The target was the GIY-YIG domain of UPF0213 protein ASA_0550 from Aeromonas salmonicida.

Target sequence: GQWSIYLVRTAAGLLYTGISTDPIRRLRQHQSGKGSRALRGKGPLVLVWQQTVGNKGAALRLEYRLKQQSKAFKER

Starting minibinder sequence: MSLKELELKFLDKAEKKVKNVKRPITKIVQKLQIELRRKEVESGKASPKDIFENIVGLFNAAKNSLSEEDFQEVKKIFDLVAKEYESQ

Predicted complex (target, then binder):
């Protein structure tokens, strides 16, 4: 299917990078505590940006590269 | 011109357009997408079908977002891709 890369902001203001075929549904999983352990207890969470990026392999490679970018760069 | 060379020309044009993207996160993601795809195409791991399908997808996306002038440049590359793919 079609994959997206996205950014979520935590209550503390930190940014989390993820990939999903449905970022809105994935956000709900994160908010309920069923998603990433990194986001458990960090709510409320806000989806602040997303972009479709293609197949899963492309999304995984982009996720890896984007996670290496600084928070300040991603805030823009 | 091979399908490989045609996609590389498409990526060259996309790279020039990314320079005009204003939002930094969108710009870096698009730059990374172009970099990763270029490596895949240059390495020979992309089959002719994979190249054709990717260009069709990019062409359809461009129809909805580019100025008429920019779209005509993209269309020239797409027409060459279609011709080359039919000759495979």
């Amino acid at each position: 299917g079609q994959w997206s890369i996205y950014l979520v902001r935590t209550a503390a203001g930190l940014l989390y990078t993820g990939i999903s075929t449905d970022p809105i549904r994935r956000l709900r999983q994160h908010q309920s505590g069923k998603g990433s352990r990194a986001l458990r207890g960090k709510g409320p969470l806000v989806l602040v940006w997303q972009q479709t990026v293609g197949n899963k392999g492309a999304a995984l490679r982009l996720e890896y590269r984007l996670k290496q970018q600084s928070k300040a760069f991603k805030e823009r | 011109m091979s399908l490989k060379e045609l996609e590389l020309k498409f990526l060259d044009k996309a790279e020039k357009k990314v320079k005009n993207v204003k939002r930094p996160i969108t710009k870096i993601v698009q730059k990374l997408q172009i970099e990763l795809r270029r490596k895949e195409v240059e390495s020979g791991k992309a089959s002719p079908k994979d190249i054709f399908e990717n260009i069709v997808g990019l062409f359809n996306a461009a129809k909805n977002s580019l100025s008429e002038e920019d779209f005509q440049e993209v269309k020239k590359i797409f027409d060459l891709v279609a011709k080359e793919y039919e000759s495979q």

Nothing was measured at the bench; all structures and effects on binding are a model's predictions.

## Candidate 1: T26S

The T26S variant's predicted affinity sank below that of the starting design, which served as the baseline. The binder's Thr26, in helix 2, had formed a hydrogen bond to the target's Trp49, but the serine variant could not be placed reliably. Serine keeps the hydroxyl, so threonine's methyl group may have helped to orient it.

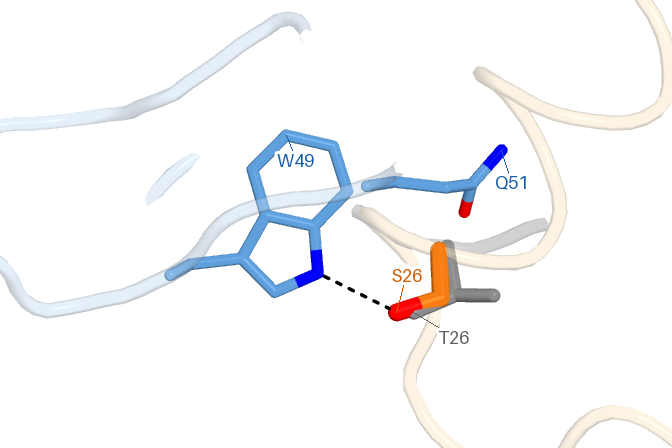
T26S, with the old side chain in gray, the new one in orange, and target residues Trp49 and Gln51 in blue. Each close-up shows one of several predicted models, with close polar atoms joined by dashes; a bond that most other predictions lack is treated as absent in the text.

## Candidate 2: P24E+T26L

The P24E+T26L variant was predicted to bind less strongly than the baseline. The mutations removed both a proline that lay against the target's Phe73 and Arg76 and the hydroxyl that bonded to its Trp49. No dependable complex emerged, and the two effects could not be separated.

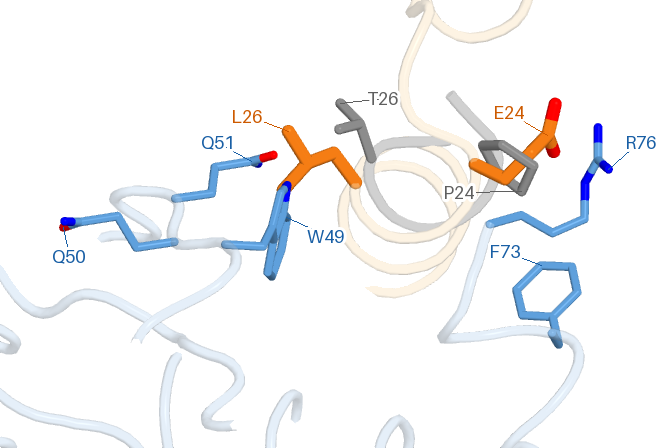
P24E+T26L laid onto the baseline's pose, with target residues Trp49, Gln50, Gln51, Phe73 and Arg76.

## Candidate 3: L32K

The L32K mutation hurt predicted binding. The binder's Leu32, in helix 2, had rested against the target's Arg65. Lysine would bring a positive charge close to that arginine, although repulsion remained an inference because the variant's placement was uncertain.

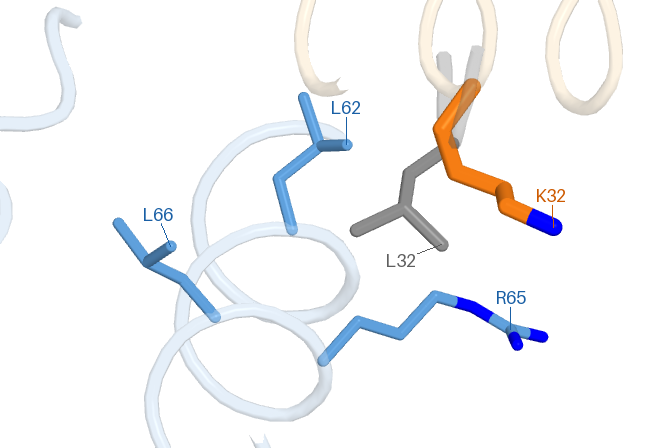
L32K with target residues Leu62, Arg65 and Leu66.

## Candidate 4: I28W

The computed effect of I28W on affinity was beneficial. In helix 2, isoleucine had touched only the target's Phe73, whereas tryptophan also reached Arg65, Leu66 and Gln69. The binder's Gln33 gained a hydrogen bond to the backbone of target Val53, while its Glu35 lost a salt bridge to target Arg65. The broad indole ring apparently covered enough surface to outweigh that loss, and this candidate became the baseline.

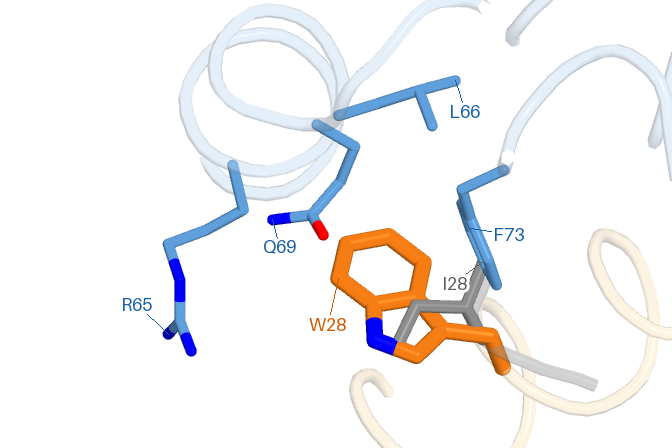
I28W with target residues Arg65, Leu66, Gln69 and Phe73.

## Candidate 5: T26V+W28N

T26V+W28N was predicted to weaken binding. Valine still touched the target's Trp49 but had no hydroxyl to bond with it. Asparagine hydrogen-bonded to the target's Gln69 and stayed against Phe73, yet gave up Arg65 and Leu66. Either mutation could have been responsible, and neither was kept.

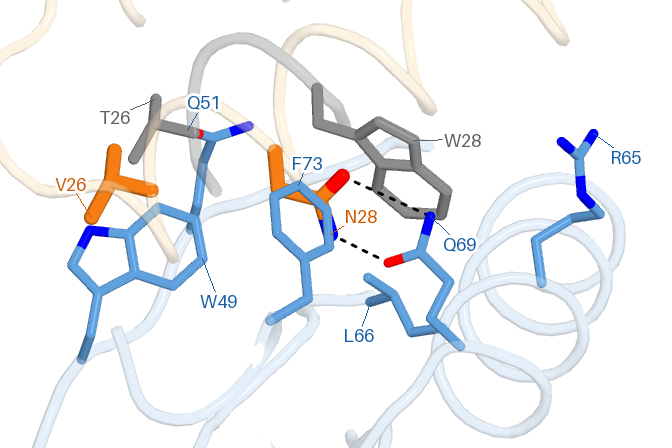
T26V+W28N with target residues Trp49, Gln51, Arg65, Leu66, Gln69 and Phe73.

## Candidate 6: Q30A

The Q30A variant's predicted affinity rose above the baseline's. Both side chains only grazed the target's Gln51, so the contacts did not explain the gain. Alanine favors helical structure and may have steadied helix 2. Q30A joined I28W in the baseline.

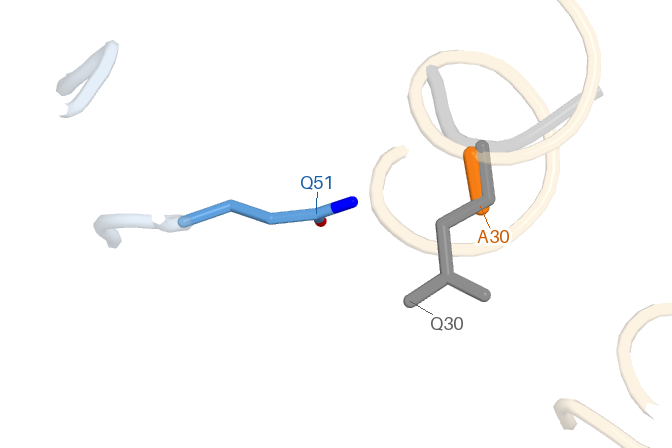
Q30A with target residue Gln51.

## Candidate 7: Q33M

In the model, the Q33M variant bound about as strongly as the baseline. Methionine preserved this helix 2 position's packing against the target's Val53 and Leu62 but lost the hydrogen bond to the Val53 backbone. Its greater hydrophobicity may have compensated. The baseline kept glutamine.

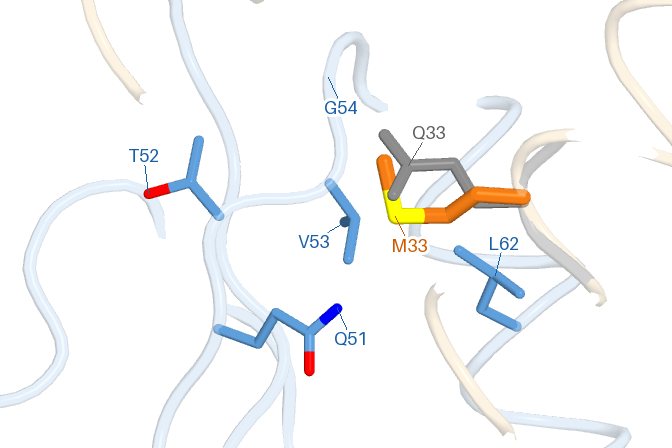
Q33M with target residues Gln51, Thr52, Val53, Gly54 and Leu62.

## Candidate 8: T26E+L32T

T26E+L32T hurt predicted binding severely. Glutamate failed to keep the hydrogen bond to the target's Trp49, and the shorter threonine at binder position 32 reached target Leu62 but no longer Arg65. The binder's Ile25 also lost contact with target Leu7 and Lys74. The salt bridge from binder Glu35 to target Arg65 returned without rescuing the pair.

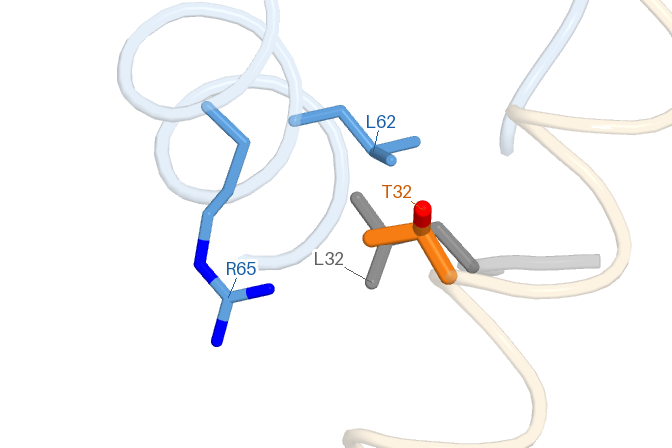
L32T with target residues Leu62 and Arg65.

## Candidate 9: V29K

The computed effect of V29K on affinity was strongly detrimental. The binder's Val29, in helix 2, had nestled against the target's Trp49 and Gln51, and the lysine variant yielded no trustworthy binding arrangement. A long, charged side chain was probably too costly to bury in the space valine had filled.

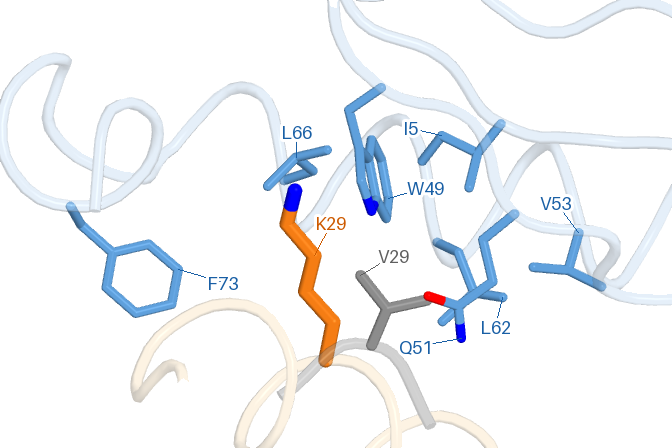
V29K laid onto the baseline's pose, among target residues including Trp49, Gln51, Leu62 and Leu66.

## Candidate 10: L32F

L32F was predicted to weaken binding. Phenylalanine retained leucine's contacts with the target's Leu62 and Arg65 and added Arg61, so no lost contact accounted for the result. The rigid ring may have fitted less comfortably than leucine, despite touching more of the target.

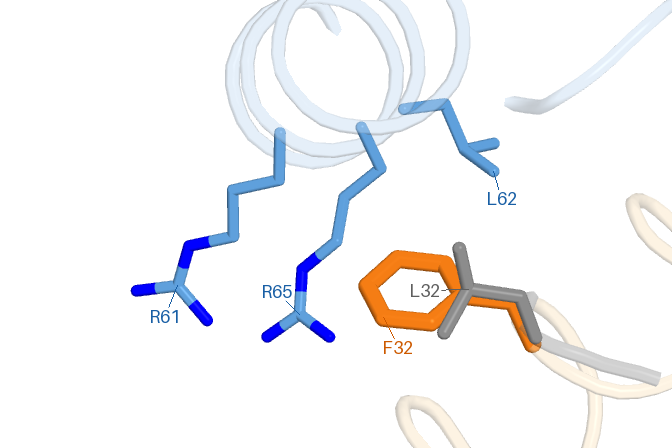
L32F with target residues Arg61, Leu62 and Arg65.

## Candidate 11: R23P+L32R

The R23P+L32R variant's predicted affinity fell far below the baseline's. The binder's Arg23, in the loop before helix 2, had lain against target Trp49, whereas proline merely brushed target Arg76. At binder position 32, arginine replaced leucine's packing with a positive charge near the target's Arg65. Repulsion there would agree with L32K, though the loop mutation may have shared the cost.

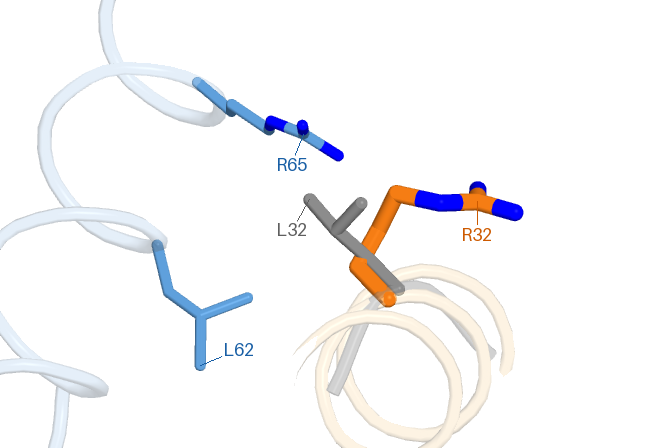
L32R with target residues Leu62 and Arg65.

## Candidate 12: R23W+I25V

The R23W+I25V variant was predicted to bind far less strongly than the baseline. The binder's Arg23 had touched target Trp49, and its Ile25, early in helix 2, had sat among target Leu7, Trp49, Leu66 and Lys74. Valine may have underfilled that site, or tryptophan may have crowded the loop, but there was no reliable structure to show which.

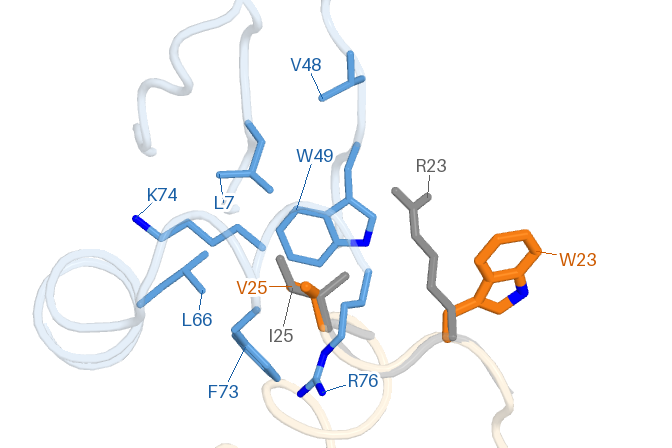
R23W+I25V among target residues including Leu7, Trp49, Leu66 and Lys74.

## Candidate 13: A30E

The A30E mutation hurt modelled binding. Glutamate, like alanine and glutamine before it, scarcely reached the target's Gln51, and the contacts again offered no explanation. Alanine's advantage over both longer residues suggested a preference for a small, helix-favoring side chain.

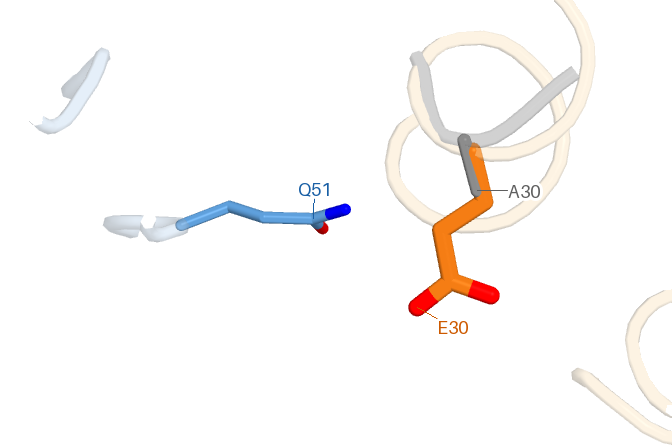
A30E with target residue Gln51.

## Candidate 14: W28V

The predicted effect of W28V on affinity was highly detrimental. Tryptophan had spanned the target's Arg65, Leu66, Gln69 and Phe73, while valine only skimmed Leu66. The binder's Val29 and Leu32 picked up contacts with that leucine, but these did not make up the loss. Together with I28W, this single mutation suggested that the patch needed a large side chain to cover it.

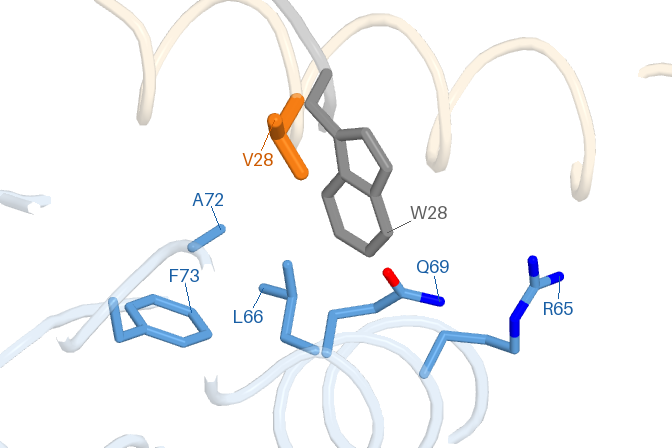
W28V with target residues Arg65, Leu66, Gln69, Ala72 and Phe73.

## Candidate 15: I25K

I25K was computed to weaken binding. Lysine kept isoleucine's contacts with the target's Leu7, Trp49 and Lys74 and hydrogen-bonded to the backbone of Lys74 and Arg76, but lost Leu66. Target Trp49 also lost its contact with binder Arg23 and its hydrogen bond to binder Thr26, which switched to target Gln51. The new polar bonds were apparently a poor exchange for the original fit.

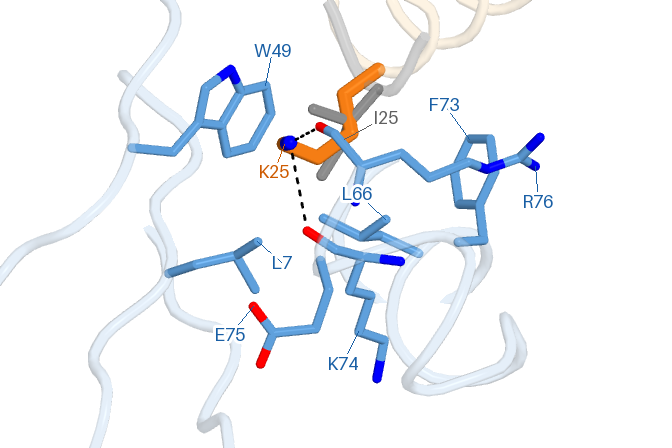
I25K among target residues including Leu7, Trp49, Leu66, Lys74 and Arg76.

## Candidate 16: E7I+L36D

The E7I+L36D variant's predicted affinity rose far above the baseline's. In helix 2, Leu36 had hardly reached the target's Arg61 and Leu62, whereas aspartate formed a salt bridge with target Arg65. The binder's Arg23 gained a hydrogen bond to the backbone of target Val48, and its Gln33 traded target Val53 for a hydrogen bond to Gln51.

Binder position 7, in helix 1, made no consistent target contact before or after. The salt bridge was therefore the most direct explanation, but an indirect contribution from E7I could not be excluded. Both mutations entered the baseline.

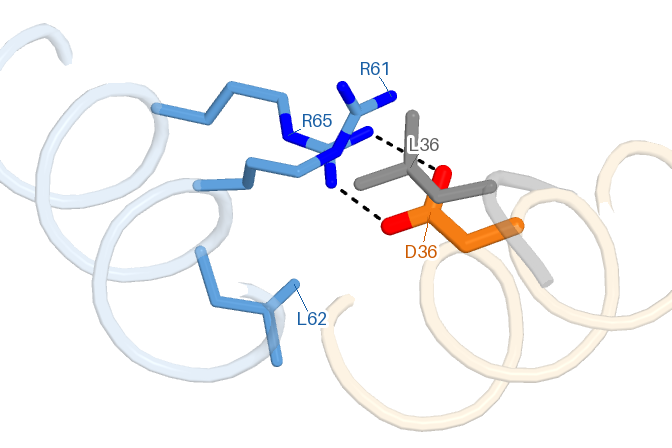
L36D with target residues Arg61, Leu62 and Arg65.

## Candidate 17: G57D

The G57D variant was predicted to bind far less strongly than the new baseline. The backbone of the binder's Gly57, in helix 3, had hydrogen-bonded to the target's Gln2 and Thr52. Aspartate lost those bonds and lay against target Gly54, while the binder's Glu53 parted from target Gln2 and Asn55. Having no side chain, glycine probably allowed a close approach that aspartate obstructed, and it was retained.

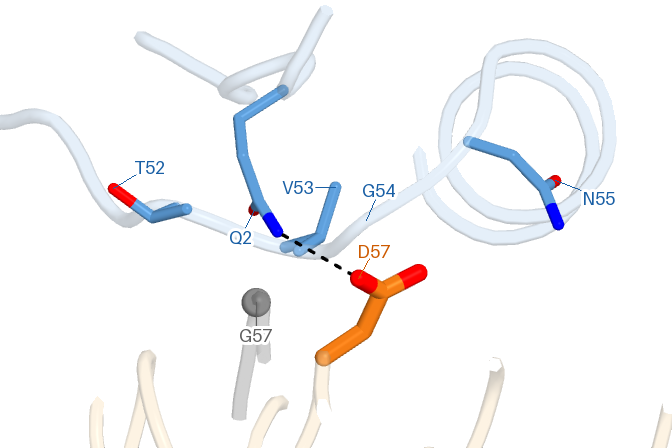
G57D with target residues Gln2, Thr52, Val53, Gly54 and Asn55.

## The resulting design

The best design overall was candidate 16, carrying E7I+I28W+Q30A+L36D, with predicted binding far better than that of the starting design.

Final sequence: MSLKELILKFLDKAEKKVKNVKRPITKWVAKLQIEDRRKEVESGKASPKDIFENIVGLFNAAKNSLSEEDFQEVKKIFDLVAKEYESQ

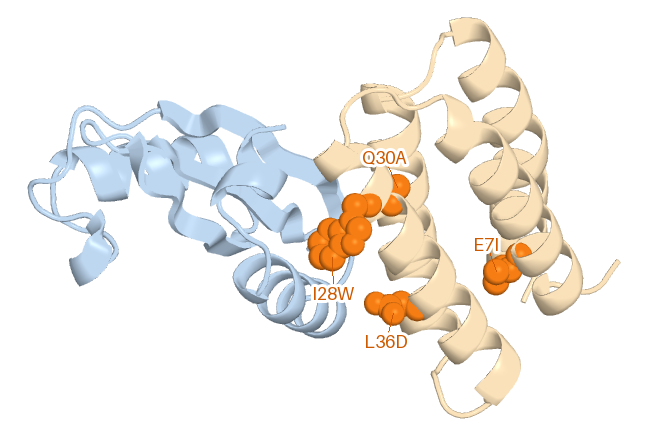
The final complex, with the target in pale blue, the binder in pale orange, and the side chains that differ from the start as orange spheres.

The predictions favored a largely hydrophobic face on binder helix 2: Ile25 against target Leu7, Trp49 and Leu66; a compact Val29 against target Trp49, Gln51 and Leu62; a broad Trp28 across target Arg65, Leu66, Gln69 and Phe73; and Leu32 against target Leu62 and Arg65.

Around this face, they favored binder Thr26 hydrogen-bonded to target Trp49 and an acidic Asp36 beside target Arg65, although the latter was tested only with E7I. Binder position 33 accepted glutamine or methionine, position 30 did best with alanine, and Gly57 let the helix 3 backbone bond to the target. The binder's Arg23 and Pro24 also made contacts but were never mutated alone.

The predictions argued against lysine at binder positions 25 and 29, a positive charge or phenylalanine at 32, a small side chain at 28, glutamate at 30, aspartate at 57, and even the conservative replacement of Thr26 by serine.